# Fitting a minibinder to a Thermithiobacillus lipoprotein

An arginine on one of the target's loops has mixed company: two glutamates and another arginine, all from a single helix of the binder. The target is an ABC-type transport auxiliary lipoprotein family protein from Thermithiobacillus, and the design is a 68-residue minibinder.

Target sequence: MRYPLLTALLATTCLIQGCTSIRPPAEATMVREYSLSGLQPSARPTGQKRFPVVLLVSTAEAPSWFQNPSLYYRLAYRDGRVLQPYARSRWVGPAAELLTQRLHAYLAASGLFKAVLGPEDGARVDYALRVTLEDFSQVFQSPDTSFGHVRARLTLVELASQRVVAQQVFEQEVQAPSADARGGVIALDQASAILVEAVNGWLADLGPEQLRPQPGPDQT

Starting design: GLEEFLSFPAQERRNRLLESYIRLSDEGPTEENIKLMEEYLNEWEKIASEEDKKFIRDFRKKWNKLIQ

Computed backbone of the complex, before any changes:
Amino acid sequence: MRYPLLTALLATTCLIQGCTSIRPPAEATMVREYSLSGLQPSARPTGQKRFPVVLLVSTAEAPSWFQNPSLYYRLAYRDGRVLQPYARSRWVGPAAELLTQRLHAYLAASGLFKAVLGPEDGARVDYALRVTLEDFSQVFQSPDTSFGHVRARLTLVELASQRVVAQQVFEQEVQAPSADARGGVIALDQASAILVEAVNGWLADLGPEQLRPQPGPDQT
Amino acid sequence: GLEEFLSFPAQERRNRLLESYIRLSDEGPTEENIKLMEEYLNEWEKIASEEDKKFIRDFRKKWNKLIQ
């Protein structure tokens, strides 16, 4: 009694369902990856100091959530403690690394130091500039308005003695031109650029007695 | 859901639609998202004040640009 009819109905249903399987469009699953834009120093003022020392820009320290490429935002009008990643927009690398690379490139081009080295260089260095990234996120004050927020602590260390020469917190806020991920990227790009320029100015204001060359290796 | 959405004050309805736009502008809206958004806007418009109707018109312009 009637087993062939039930088997035929199940087989037909399976074939129809199998033929109608739909995957999301490739566009809907695409992730946009952003870098920070190029940054050029302004023309160096005539007579600005040049320190006869080699500076290392260290790899930035950051909370674990800034040690990945996620593009973060907060809704301050709901709960600013909640840090949310965009699903389809991210950085090309960790925000801490992008900031460090921008800082290194800017300081090297500014001519303020004899040389500016990154972590992969094996040359002798006199001072290290340590970067502690505290925030790199888009902050919505309302669903329509947001700003990019960058906060970092910079610590200048004399390597021979491990002496802290200077330390300062830098904080920048730039209004986003649109209430979306692209607006956040533009605002954070500009906020980090202003921060890097401020760090260069801070270093340029140091006295020559604060940045002395290390003694050579034949010193006792 | 829709029933809960319609129970909110008008400012909360505005906030929730705009927050959905932030998310969907990044993710790309699915056909289900488009259907639900149209349903929410249509049902709100039936009870909306003139100020809310202005918001709905402005939001539809923004939304239609996104889904094209």

Every structure and binding change here is a computational prediction, not a laboratory observation. Each step makes substitutions in the incumbent, the best design so far, and is judged against it.

## The site around target Arg32 and Ser89

Problem 1. Is it bad news for binding to put glycine in place of Glu19 and asparagine in place of Asp26, both on the binder's second helix?

Solution. Yes, predicted binding suffers badly, and the starting design stays. Binder Glu19 lies against target Leu75, Tyr77 and Arg78, with a hydrogen bond to the tyrosine and a salt bridge to the arginine. Binder Asp26 makes a salt bridge and a backbone hydrogen bond with target Arg32 and rests against Tyr86 and Arg88. It also hydrogen-bonds to the target's Ser89 side chain and the backbone of Ala87, Arg88 and Ser89. The variant lacks both charges and cannot be placed reliably on the target. Either substitution could be responsible.

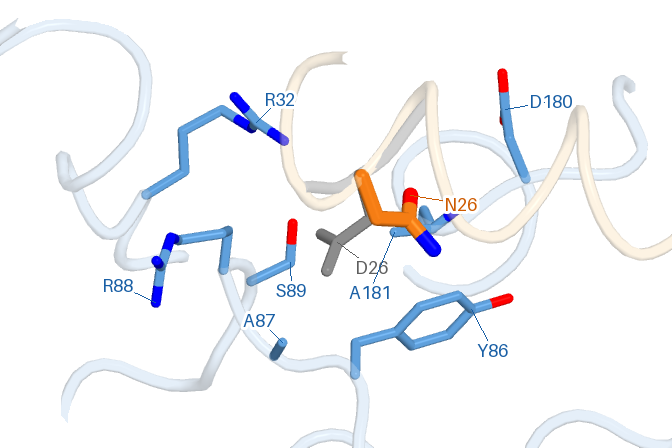
Asparagine in place of Asp26, overlaid on the incumbent's pose near target Arg32 and Ser89, with the old side chain gray, the new one orange and target residues blue. Dashes in these pictures mark polar contacts in a single prediction; the text counts only contacts that most of the models share.

Problem 2. Assess whether leucine in place of the binder's Asp26 damages binding.

Solution. It does; modelled binding falls sharply, and the incumbent stands. No dependable pose emerges. Leucine branches much as aspartate does, but its side chain can neither pair with target Arg32 nor accept hydrogen bonds from the stretch ending at Ser89, which probably explains the loss.

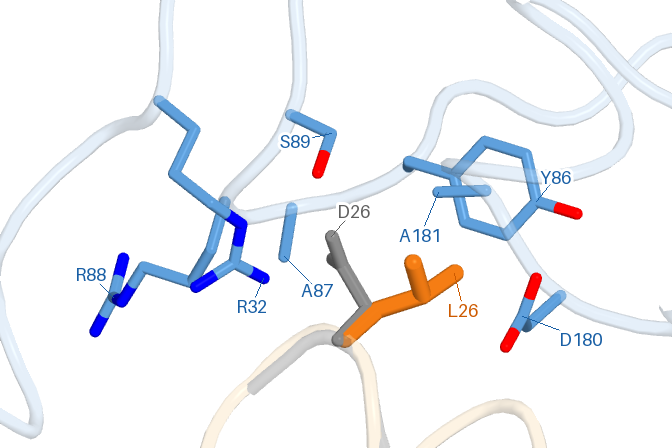
Leucine in place of Asp26, overlaid on the incumbent's pose beside target Arg32 and Tyr86 through Ser89.

Problem 3. Is the interaction likely to be reinforced by isoleucine in place of Leu18 and glutamate in place of Asp26, both on the binder's second helix?

Solution. No, it is predicted to be severely undermined, and neither is kept. Binder Leu18 originally leans on target Pro143, while the variant's position is too uncertain to assign contacts. Isoleucine branches closer to the backbone and glutamate holds its charge farther out, but this step cannot separate those effects.

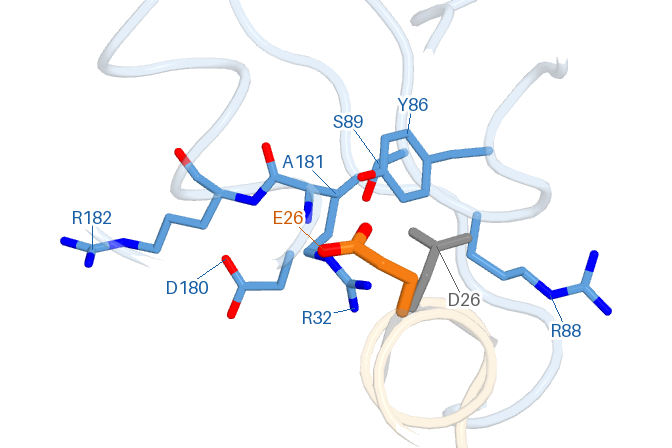
Glutamate in place of Asp26, superimposed on the incumbent's pose near target Arg32, Tyr86, Arg88 and Ser89.

Problem 4. Make a call on aspartate in place of Glu12 with glutamate in place of Asp26, on the same binder helix: keep, cut or indifferent?

Solution. Cut; computed binding is far worse. The incumbent's Glu12 forms a salt bridge with target Arg78, and the variant finds no convincing pose. Both charges are preserved, so side-chain length seems to matter at one or both positions.

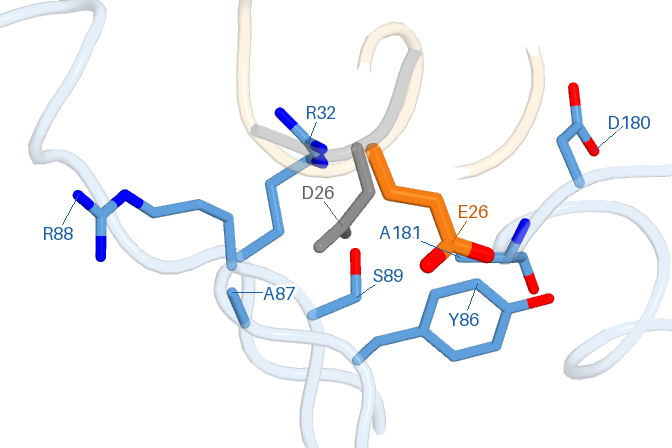
Glutamate in place of Asp26, laid over the incumbent's pose with target Arg32 and Tyr86 through Ser89.

Problem 5. Can you order phenylalanine in place of Glu27, next along the binder helix, without worrying about losing binding?

Solution. No, binding is expected to drop, though less than in the preceding steps, and Glu27 stays. The glutamate rests on target Ala87. With phenylalanine the binder shifts, and the ring meets the target's Ile22, Arg23, Pro24 and Arg88. Touching more residues need not help: an acid may suit these arginine-rich surroundings better, or the shift may strain other contacts.

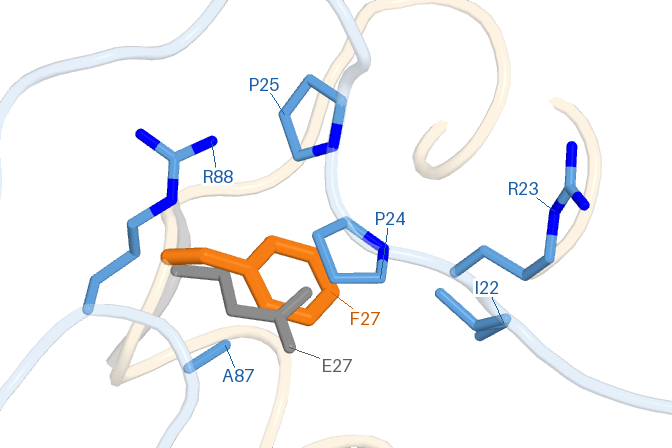
Phenylalanine in place of Glu27, with the old binder laid onto the new pose near target Ile22, Arg23, Pro24, Ala87 and Arg88.

Problem 6. Is glutamate in place of the binder's Asp26 bad news on its own?

Solution. Yes, predicted binding suffers heavily, so Asp26 remains. The variant has no trustworthy pose despite keeping the charge. An extra methylene probably pushes the carboxylate beyond the spot where it can reach both target Arg32 and the backbone of Ala87 through Ser89. This alone could account for steps 3 and 4, leaving their other substitutions unjudged.

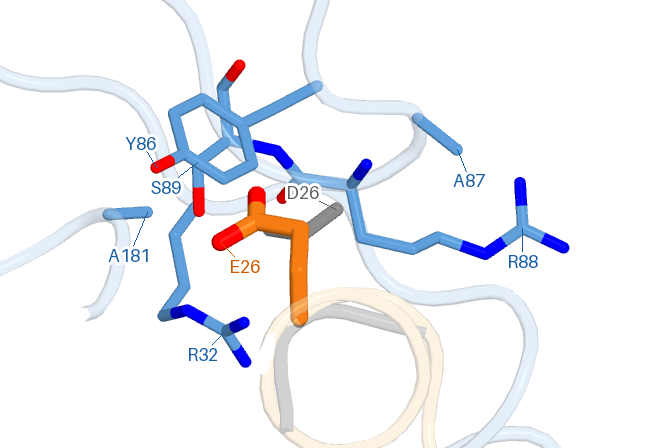
Glutamate in place of Asp26, overlaid on the incumbent's pose among target Arg32, Ala87, Arg88 and Ser89.

## The surface around target Pro143 and Arg78

Problem 7. Assess whether tyrosine in place of Ile22, on the binder's second helix, damages binding.

Solution. It does; binding is far weaker in the model, and the substitution is dropped. Binder Ile22 nestles against target Tyr86, Phe140 and Pro143, a largely nonpolar patch suited to a compact hydrocarbon. Tyrosine yields no reliable placement, plausibly because its long, hydroxyl-tipped ring does not fit.

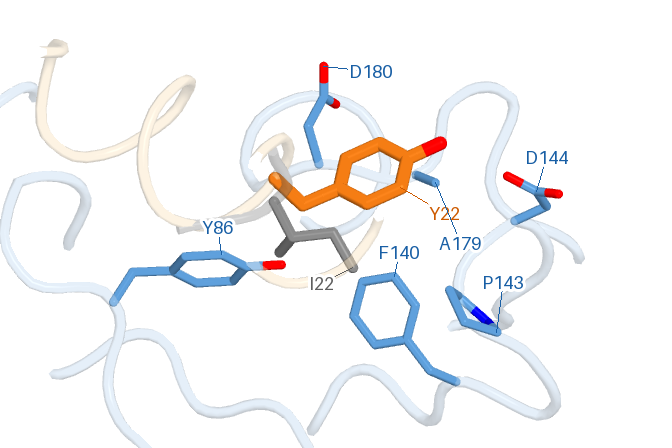
Tyrosine in place of binder Ile22, superimposed on the incumbent's pose near target Tyr86, Phe140 and Pro143.

Problem 8. Is the interaction likely to be reinforced by glutamine in place of the binder's Glu19?

Solution. No, the prediction has it greatly undermined, and the incumbent holds. The variant settles into no clear pose. Glutamine is about glutamate's size and could in principle still hydrogen-bond to target Tyr77, but it cannot form the salt bridge with Arg78. That points to the negative charge as the important feature.

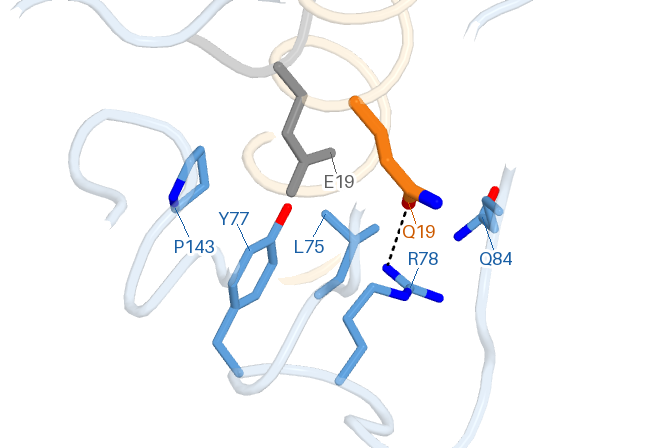
Glutamine in place of Glu19, with target Leu75, Tyr77 and Arg78.

Problem 9. What is the call on valine in place of the binder's Glu12: keep, cut or indifferent?

Solution. Cut; computed binding worsens steeply. Valine cannot replace the salt bridge to target Arg78, and the binder's placement becomes uncertain. The missing charge is a likely cause, although valine's poor fit to helical backbones may contribute.

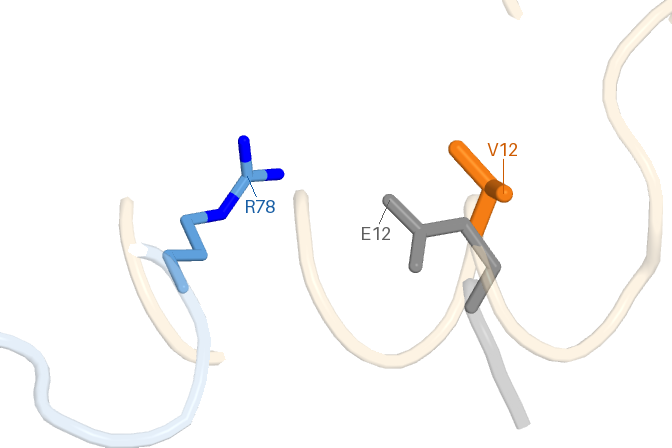
Valine in place of Glu12, with target Arg78.

Problem 10. Can you order methionine in place of Leu18 and histidine in place of Tyr21, both on the binder's second helix, without fear of losing binding?

Solution. Yes, binding is predicted to improve, and this variant becomes the incumbent. Where leucine meets only target Pro143, the longer, flexible methionine also reaches Asp144. Binder position 21 makes no lasting target contact as either tyrosine or histidine. The pose shifts, and Lys62 on the binder's fourth helix gains a salt bridge to target Asp144. These added contacts may explain the gain, but neither substitution can claim it alone.

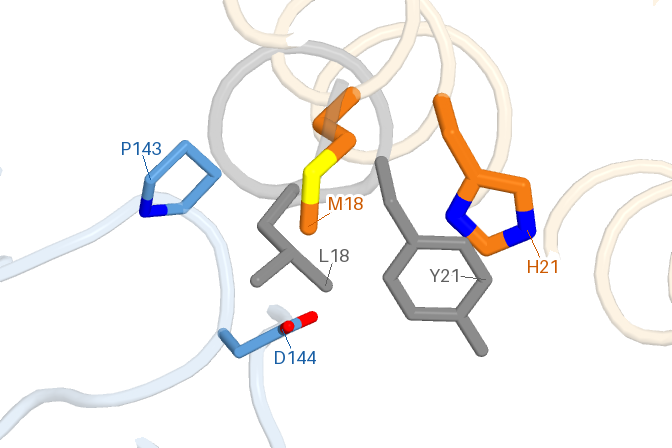
Methionine in place of Leu18 and histidine in place of Tyr21, with target Pro143 and Asp144.

Problem 11. Is tryptophan in place of Asn15, on the binder's second helix, bad news for binding?

Solution. No, good news: predicted binding rises, and Trp15 joins Met18 and His21 in the incumbent. Before this step, the asparagine only grazes target Tyr77, Arg78 and Pro143. Tryptophan presses against all of them as the pose adjusts. Its broad ring is a good partner for aromatic, arginine and proline side chains, and probably fills space between the target's loops.

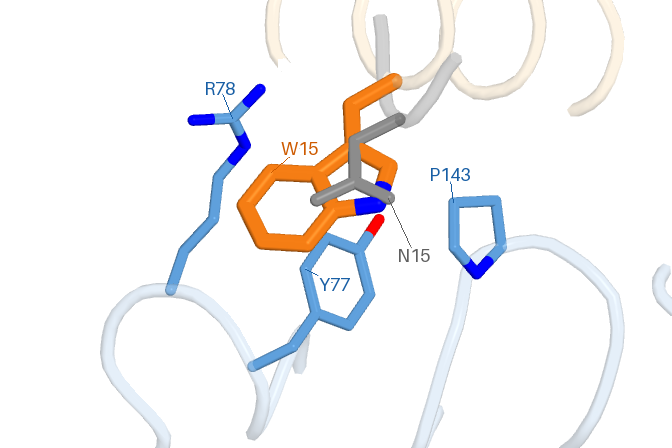
Tryptophan in place of Asn15, with target Tyr77, Arg78 and Pro143.

## The binder's third helix and the loop before it

Problem 12. Assess whether methionine in place of Leu36, on the binder's third helix, damages binding.

Solution. It doesn't; modelled binding is about the same, and the incumbent is retained. Leucine merely brushes target Leu15, and methionine, in a shifted pose, has no consistent target contact. There appears to be little here to lose.

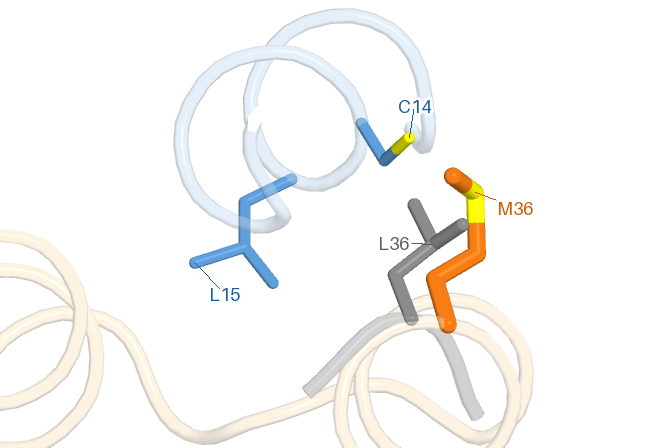
Methionine in place of Leu36, with target Cys14 and Leu15.

Problem 13. Is the interaction likely to be reinforced by leucine in place of the binder's Glu12 together with isoleucine in place of its loop residue Gly28?

Solution. No, it is expected to be badly undermined, and both are discarded. Binder Glu12 pairs with target Arg78, while Gly28 only skims target Ala28. The variant gives no credible pose. Losing the salt bridge would fit step 9, but replacing a flexible glycine could also distort the loop.

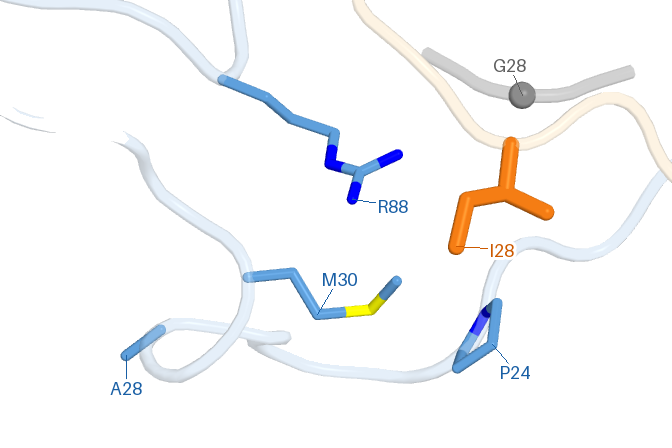
Isoleucine in place of Gly28, with target Pro24, Ala28, Met30 and Arg88.

Problem 14. Make a call on methionine in place of Glu32, on the binder's third helix: keep, cut or indifferent?

Solution. Indifferent; computed binding is essentially flat, so the incumbent stays. The glutamate has no regular partner on the target, and methionine makes only glancing contact with target Leu15 as the pose moves. So light a touch apparently adds little.

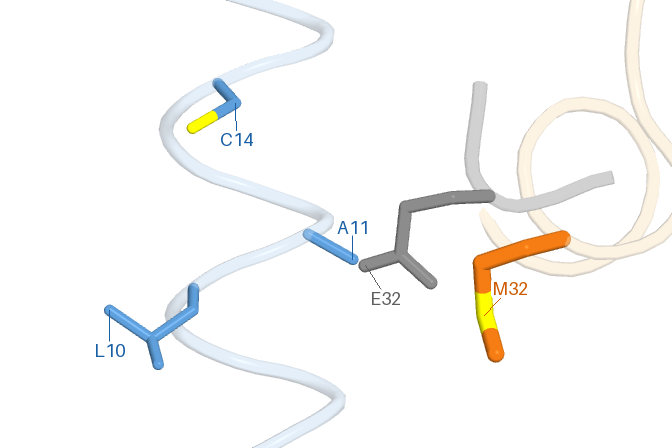
Methionine in place of Glu32, with target Leu10, Ala11 and Cys14.

## The patch at target Leu75, Tyr77 and Arg78

Problem 15. Can you order methionine in place of the binder's Glu19 without worrying about binding?

Solution. No, predicted binding drops a long way, and Glu19 is retained. No well-defined pose is found. Methionine has the length to lie along target Leu75 and Tyr77, but it cannot reproduce the carboxylate's bonds to Tyr77 and Arg78. Even with binder Trp15 nearby, nonpolar contact seems a poor replacement.

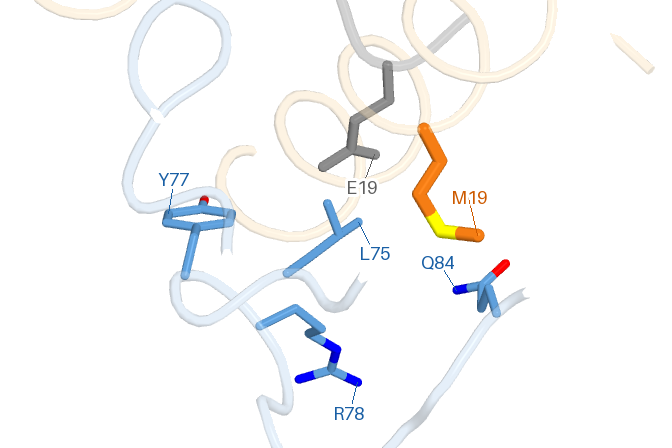
Methionine in place of Glu19, with target Leu75, Tyr77 and Arg78.

Problem 16. Is it bad news to give the binder leucine in place of Met18 and leucine in place of Glu19?

Solution. Yes, modelled binding suffers greatly, and the incumbent is unchanged. In the shifted pose, binder Leu18 keeps target Pro143 but loses Asp144. Binder Leu19 touches only target Leu75, giving up the packing and polar bonds with Tyr77 and Arg78. Steps 8 and 15 suggest that position 19 is the main cause, though this pair does not isolate it.

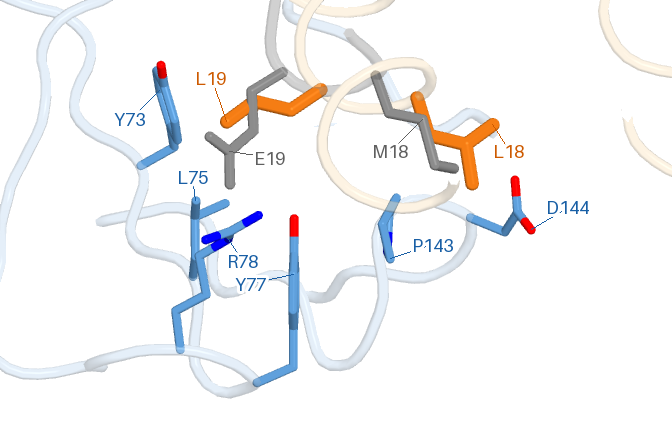
Leucine in place of both Met18 and Glu19, with target Leu75, Tyr77, Arg78, Pro143 and Asp144.

## The whole interface

The best design comes from step 11 and carries tryptophan in place of Asn15, methionine in place of Leu18 and histidine in place of Tyr21. It is predicted to bind far better than the start, with a confidently modelled interface.

Final design: GLEEFLSFPAQERRWRLMESHIRLSDEGPTEENIKLMEEYLNEWEKIASEEDKKFIRDFRKKWNKLIQ

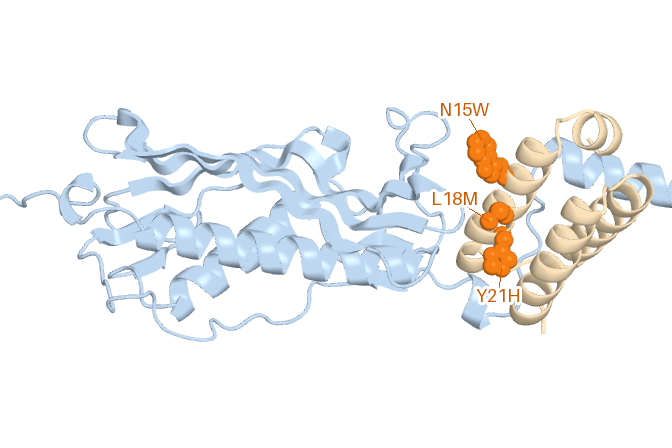
The final complex, with the target pale blue, the binder pale orange and the side chains that differ from the start as orange spheres.

The predictions favor a binder whose second helix presents precisely placed acids. Aspartate at position 26 engages target Arg32 and Ala87 through Ser89. Glutamates at 12 and 19 pair with target Arg78, and the latter also hydrogen-bonds to Tyr77. Binder Arg16 sits close to the like charge of target Arg78, but no step tests it.

Between the acids, the predictions favor fitted nonpolar side chains: a broad tryptophan at 15 against target Tyr77, Arg78 and Pro143, and a compact isoleucine at 22 against target Phe140 and Pro143. The binder's Met18 and His21 are supported as a pair, in a pose that brings its Met18 and Lys62 to target Asp144.

They argue against removing the charge at binder positions 12, 19 or 26, lengthening the acid at 26, or placing tyrosine at 22 or phenylalanine at 27. Methionine at 32 or 36, on the fringe of the interface, offers no clear predicted gain.